User: Which surface of bacterial NADH-quinone oxidoreductase subunit E does this 84-residue minibinder cover?

Target, possibly one domain of the protein: MFKTEFEFPEELKTKLQEHINYFPKKRQAILLCLHEIQNYYGYIPPESLKPLADMLELPLNHVEGVVAFYDMFDREDKAKYRIRVCVSIVCHLMGTNKLLKALENILGIKPGEVTPDGKFKIVPVQCLGACSEAPVFMVNDDEYKFESEVQLNEILSRYT

Starting binder: SHHLTPAERRRAIYLEARRLARQFRRRVRREIADTSSGREIADLRRLLEIGEDIYDGAVHFYRKEGNVSLLLDFIYIARRYLAQ

The predicted pose of the binder on its target:
């Protein structure tokens, strides 16, 4: 037991419950919930796993197994800024490959890697629903529409 | 030449996920049959249960919303497991 009980923020808890209510069985929401948690914090806090397991009515080790098995989920906050890029088929059709190549050119790292100075990580994510017309990305909580490598470089230069 | 519609592309993703689910289940069950450690068998049974939960959820999301995102998650992980 943690010294203080972990609680999801109300905004996040509401979204998690909406995902859980969507499926015929609570446990089928596990990936949507984990994506939501990771989008909120930038990683999966270890202390969030028990509350999530309780909401899903699953054993803790079941949820731990999913997080360990699915390497798209981070268990540590490894970078100052996380650049989230949607790799779903819808976003792929809208040109996500150009965005990923531009990020590699600017940052010198592959998806999933952290820049040597610990400043940026490229985080491939799955989106939850219909995407907009152009590829979007996030830097922590800031949402941007990808337009060009020049524009991307200018955006990233704002993060010190 | 013939081009796939968006619905046909989504169905192709579903069919690939279904194929991989059968291969994943078969592989894990084969590993269970080849293992004599009770602890290791329990871990493999948990892996099988996880795979079924995720696949079933992904199919539900696809059938109800026409959204393949969870199927793509499943395909990615199943391929990674099967390549080992």
């Amino acid at each position: 037991m943690f010294k203080t009980e972990f609680e999801f923020p109300e905004e996040l808890k509401t979204k998690l419950q909406e995902h859980i209510n969507y499926f015929p069985k609570k446990r089928q929401a596990i990936l949507l919930c984990l994506h939501e948690i990771q989008n909120y914090y930038g990683y999966i806090p270890p202390e969030s796993l028990k509350p999530l397991a309780d909401m899903l009515e699953l054993p803790l080790n079941h949820v731990e197994g999913v997080v360990a098995f699915y390497d798209m989920f981070d268990r540590e906050d490894k970078a100052k800024y996380r650049i989230r890029v949607c790799v779903s088929i819808v976003c792929h059709l809208m040109g996500t490959n150009k965005l990923l190549k531009a990020l590699e050119n600017i940052l010198g790292i592959k998806p999933g890697e952290v820049t040597p100075d610990g400043k940026f990580k490229i985080v491939p994510v799955q989106c939850l629903g219909a995407c907009s017309e152009a590829p979007v990305f996030m830097v922590n909580d800031d949402e941007y529409k990808f337009e060009s490598e020049v524009q991307l470089n200018e955006i990233l230069s704002r993060y010190t | 030449s013939h081009h796939l519609t968006p619905a046909e592309r989504r169905r192709a993703i579903y069919l690939e996920a279904r194929r991989l689910a059968r291969q994943f289940r078969r592989r894990v069950r084969r590993e269970i049959a080849d293992t004599s450690s009770g602890r290791e068998i329990a871990d493999l049974r948990r892996l099988l249960e996880i795979g079924e939960d995720i696949y079933d959820g992904a199919v539900h999301f696809y059938r109800k919303e026409g959204n393949v995102s969870l199927l793509l998650d499943f395909i990615y992980i199943a391929r990674r497991y099967l390549a080992q």

Model: It covers a patch of helices and loops. The target's L31, L32, V66, F69 and Y70 form a hydrophobic centre, bordered by Y22, F23, R27, H35, H62 and D71. The binder meets it mainly with helices 2 and 3. All structures and binding outcomes here are computational estimates, and none has been measured. Each variant is built on the current lead, initially the starting binder, and compared with it.

User: Binder R80, in helix 3, rests against target D71 and forms a salt bridge with it. Does R80M weaken predicted binding?

Model: Yes, it does, and the variant cannot be placed reliably on the target. Methionine is long but uncharged, so the likely cost is the lost pairing with D71.

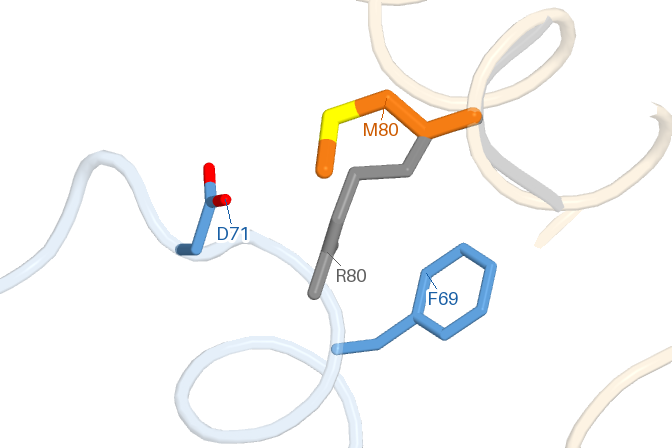
R80M laid onto the lead's pose near target F69 and D71, with the old side chain gray, the new one orange and target residues blue. Each close-up shows one of several predicted models, with close polar atoms joined by dashes; the discussion ignores those that don't recur across predictions.

User: In helix 2, binder D53 forms a salt bridge with target R27 and a hydrogen bond to H62, while I54 nestles against target L31, V66 and Y70. Binder V68 has no consistent partner. Are D53L, I54M and V68D together harmful or helpful to the modelled complex?

Model: Harmful. No dependable pose emerges. Leucine cannot make aspartate's polar bonds, which may matter, but the blame cannot be assigned to one substitution.

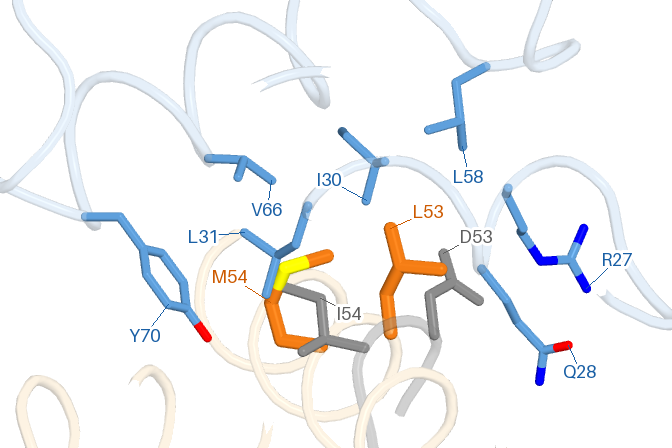
Binder I54M and D53L, with target R27, L31, V66 and Y70 among the residues drawn.

User: Binder N67 sits in a loop with no lasting hold on the target. Is the N67Y variant predicted to be a stronger or weaker binder than the current lead?

Model: Neither, about on par, so it is not kept. Tyrosine finds no regular partner either, which probably explains the indifference, although a backbone hydrogen bond appears between binder D73 and target Y70.

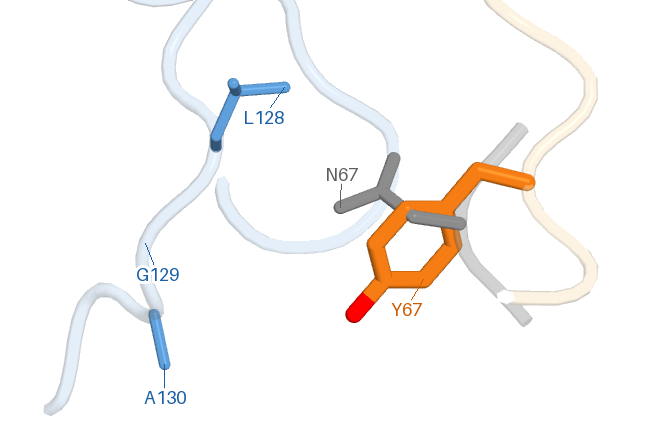
Binder N67Y with target L128, G129 and A130.

User: Binder D56, in helix 2, only grazes target Q28. Comment on whether D56S favours or disfavours predicted binding.

Model: It does neither, and the lead stands. Serine makes a hydrogen bond to Q28, but such a bond at the interface's edge may do little more than replace one to water.

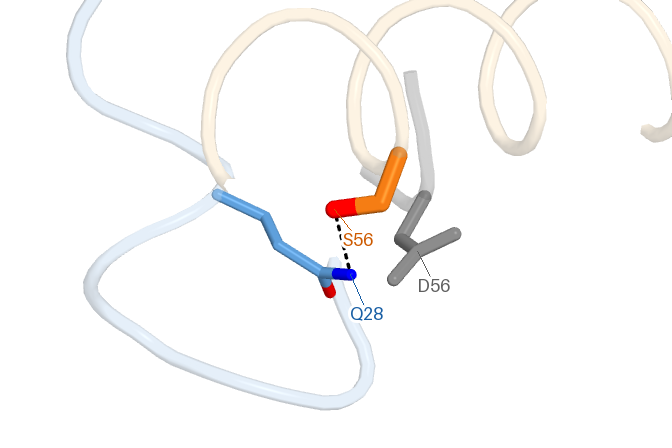
Binder D56S with target Q28.

User: Binder E49, also in helix 2, lies against target H62. Does E49S weaken binding in the model?

Model: No, binding looks unaffected, and the lead is unchanged. Serine just brushes target R27 and H62, and binder L70 loses contact with target L31. The glutamate's packing seems to contribute little.

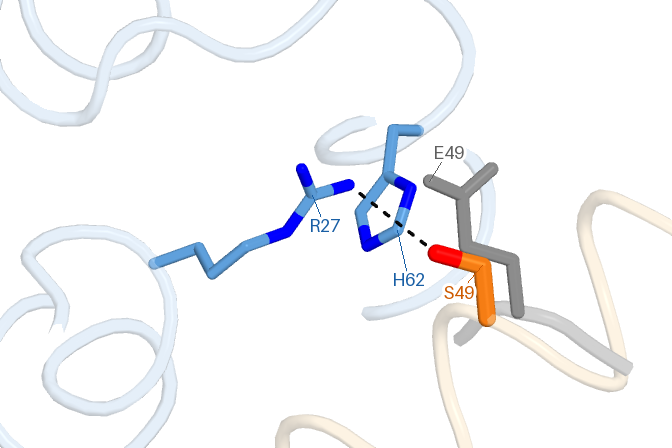
Binder E49S with target R27 and H62.

User: Binder G57, in helix 2, makes glancing contact with target F23 and Q28. Is G57E predicted to be harmful or helpful to the complex?

Model: Harmful, with the binder's placement left uncertain. Glycine has no side chain and lets the helix approach closely, so glutamate may simply not fit.

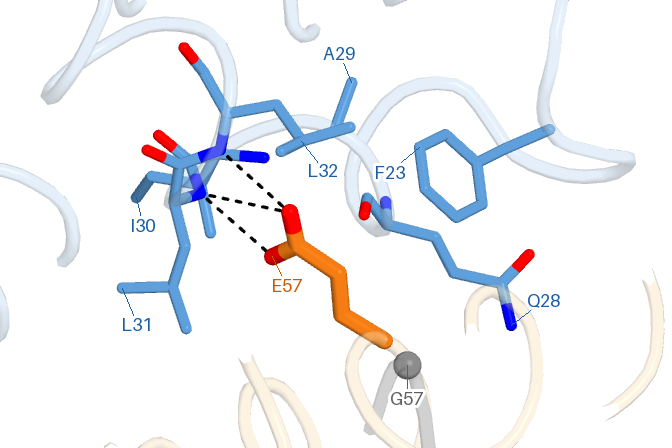
Binder G57E with target F23, Q28 and neighbouring residues.

User: Take binder D56 again, with its faint contact to target Q28. Is the D56L variant expected to bind more strongly or more weakly than the current lead?

Model: Neither, it is about level and is set aside. Leucine also skims Q28, while binder I54 loses contact with target V66. With acidic, small polar and hydrophobic residues all comparable, position 56 appears permissive.

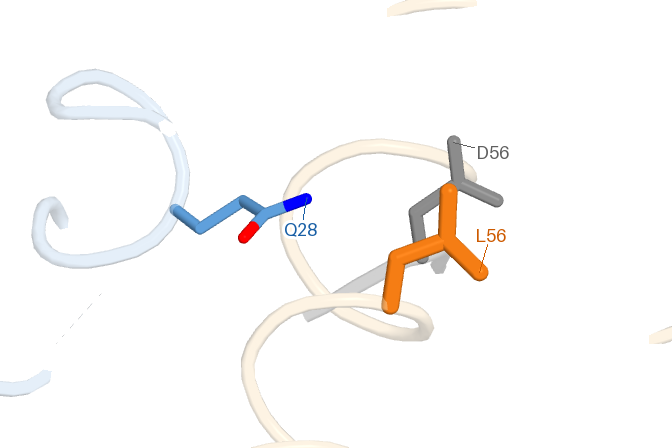
Binder D56L with target Q28.

User: Comment on whether G57Y, replacing the binder glycine that skirts target F23 and Q28, favours or disfavours modelled binding.

Model: It disfavours binding and yields no trustworthy pose. A ring might in principle stack with F23, but tyrosine and glutamate both fare poorly despite their different chemistry, suggesting a shortage of room.

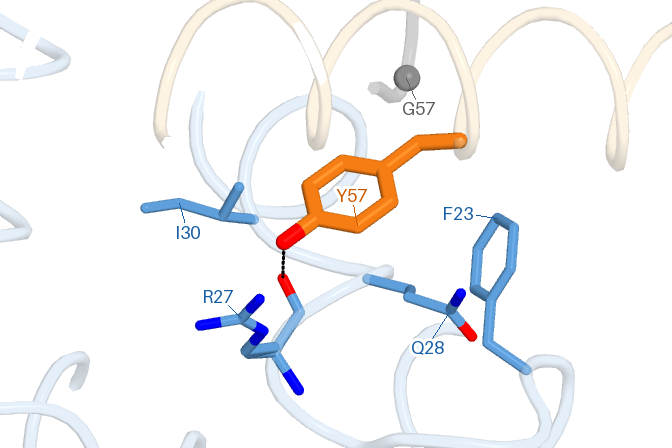
Binder G57Y with target F23, R27, Q28 and I30.

User: Binder D53 pairs with target R27 and hydrogen-bonds to H62. Does D53K weaken predicted binding?

Model: Yes, by a large margin, and no clear binding arrangement remains. Lysine removes the salt bridge and probably adds repulsion from R27. That would fit the earlier variant containing D53L, where the acid is also missing.

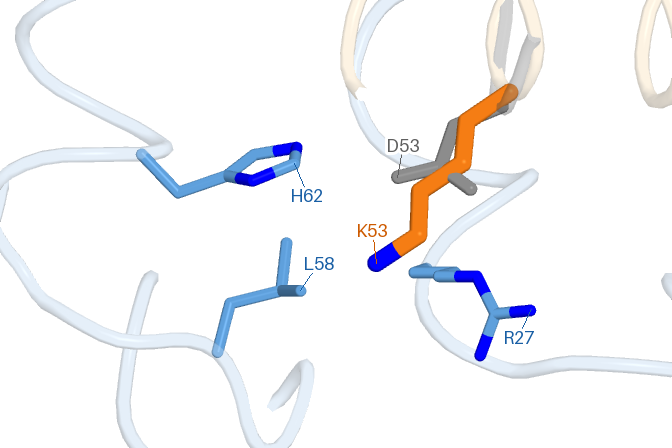
Binder D53K laid onto the lead's pose, with target R27, L58 and H62.

User: Along binder helix 2, I50 fits against target H62, G65 and V66, G57 grazes target F23 and Q28, and K64 leans on target Y22. Are I50Y, G57M and K64D together harmful or helpful to the computed complex?

Model: Very harmful, leaving no credible pose. Methionine may crowd position 57, and tyrosine may be too bulky for isoleucine's place, but the individual effects cannot be separated.

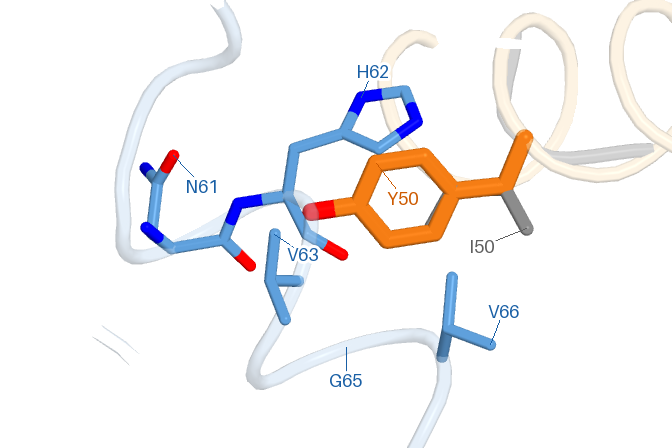
Binder I50Y laid onto the lead's pose, with target H62, G65, V66 and their neighbours.

User: Binder I54 sits among target L31, V66 and Y70. Is the I54F variant a stronger or weaker predicted binder than the current lead?

Model: Weaker, and its position on the target is unresolved. Phenylalanine is hydrophobic too, so shape is the likelier problem: a broad, rigid ring may not fit where isoleucine does. The earlier variant containing I54M also falls short, though with other substitutions present.

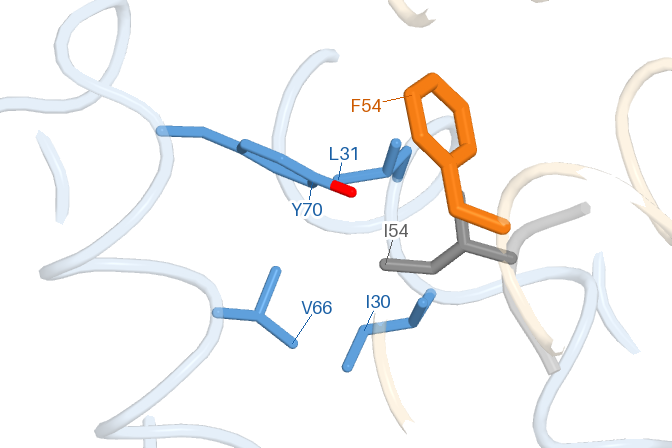
Binder I54F with target I30, L31, V66 and Y70.

User: Binder Y76, in helix 3, hydrogen-bonds to target D71. Comment on whether Y76R favours or disfavours predicted binding.

Model: It strongly favours binding, and this variant becomes the current lead. Arginine forms a salt bridge with D71 and lies against target Y70 and M72. Binder D73 gains a hydrogen bond to Y70, while binder L47 and I54 lose contact with target F69 and Y70, respectively. The gain plausibly comes from giving D71 another positive partner beside binder R80, with a long side chain that also covers nearby surface.

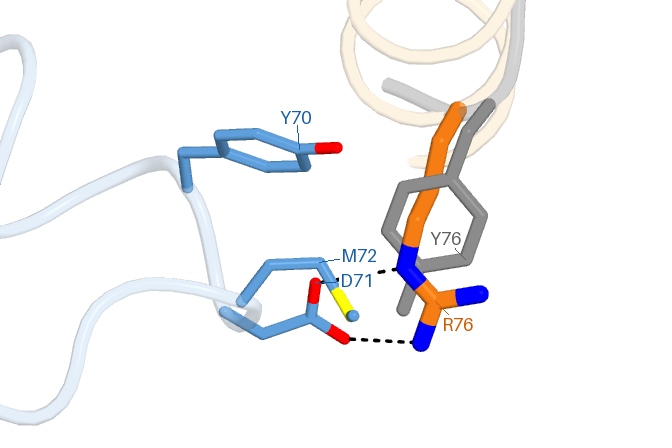
Binder Y76R with target Y70, D71 and M72.

User: In that lead, neighbouring binder I77 touches target F69 and Y70. Does I77M weaken modelled binding?

Model: No, it strengthens it, and I77M joins Y76R in the current lead. Methionine touches the same rings. Elsewhere, binder L47 regains target F69, E49 meets target H62 and I50 meets target G65, while binder K64 leaves target Y22 and D73 leaves target Y70. A flexible, unbranched side chain may let the helices settle better, though the contacts alone do not establish why.

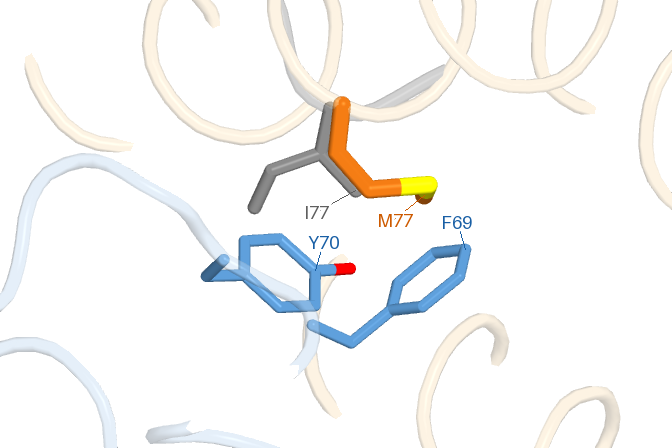
I77M with target F69 and Y70, the old binder laid onto the new pose.

User: Binder E49 now forms a salt bridge with target R27 and touches H62. Binder F61, in helix 2, contacts target Y22, F23 and L32, and loop residue N67 has no regular partner. Are E49D, F61L and N67D together predicted to be harmful or helpful?

Model: Helpful, and all are carried into the current lead. Binder D49 keeps the bridge to R27, L61 retains only Y22, and D67 stays unengaged. Binder D53 gains a salt bridge with target K25, R46 reaches target H62, and I50 trades target H62 and G65 for L58. Shorter side chains may let helix 2 reseat near the target's basic residues, but no single substitution can take the credit.

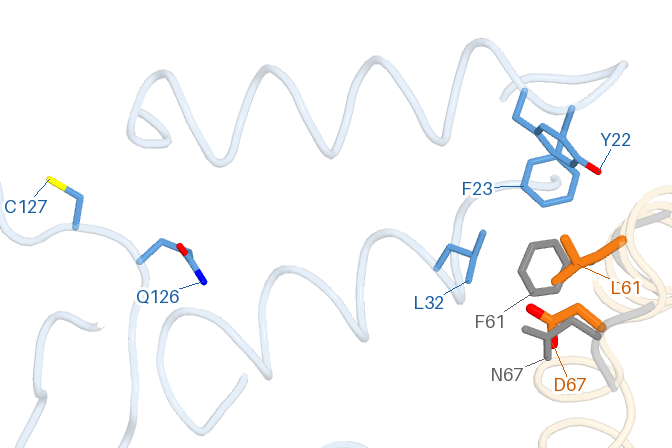
Binder F61L and N67D with target Y22, F23, L32, Q126 and C127.

User: In helix 2, binder R46 lies against target N61 and H62, D53 pairs with target K25 and R27, and G57 brushes target F23 and Q28. With R46Q, D53Y and G57L, is the variant expected to be stronger or weaker than the current lead?

Model: Much weaker, with no reliable pose, so it is dropped. Losing the charge at 53 and adding bulk at 57 both echo earlier setbacks and are plausible causes. The share due to R46Q is unknown.

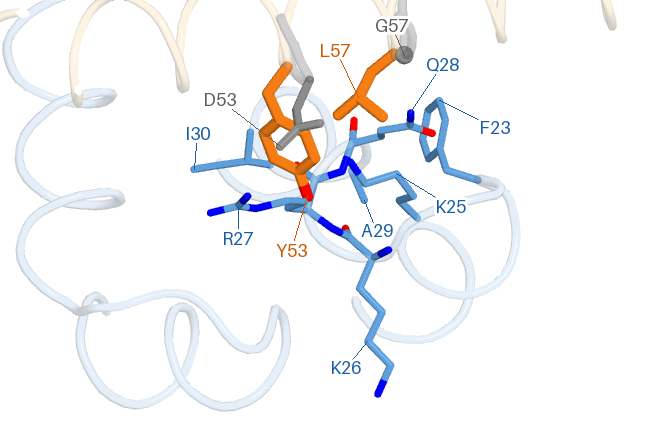
Binder D53Y and G57L laid onto the lead's pose, with target F23, K25, R27 and Q28 among the residues drawn.

User: Which design is best overall, and what does this target want from a binder?

Model: The best carries E49D, F61L, N67D, Y76R and I77M. It is predicted to bind far better than the starting binder, with a confidently modelled interface.

Final binder: SHHLTPAERRRAIYLEARRLARQFRRRVRREIADTSSGREIADLRRLLDIGEDIYDGAVHLYRKEGDVSLLLDFIRMARRYLAQ

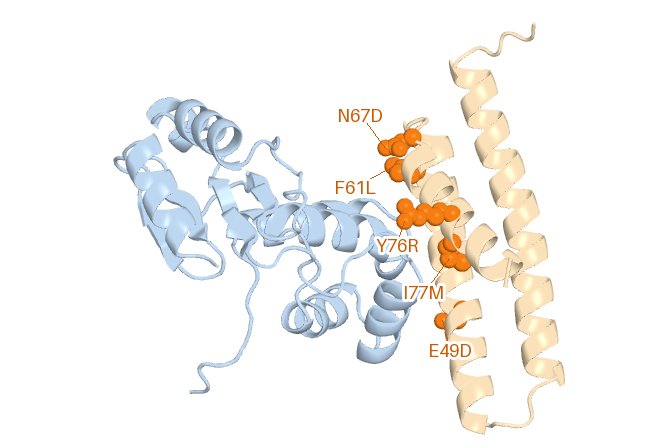
The whole final complex, with the target pale blue, the binder pale orange and side chains that differ from the start as orange spheres.

The predictions favour a hydrophobic centre flanked by complementary charges. On one side, binder D53 pairs with target K25 and R27, supported by D49, although serine is tolerated at 49 in the starting binder. On the other, arginines at binder positions 76 and 80 pair with target D71.

Between them, aliphatic side chains suit the surface: binder I50 against target L58 and V66, I54 against target I30, L31, V66 and Y70, and M77 against target F69 and Y70. Binder F24, L47 and Y81 also surround target F69, L70 covers target L31 and L32, H60, L61 and E65 meet target Y22, and D73 hydrogen-bonds to target H35, though none of these is varied alone. Binder positions 56 and 67 appear forgiving.

The predictions favour keeping glycine at binder position 57, and avoiding a positive charge at 53, an aromatic ring at 54 and loss of the positive charge at 80.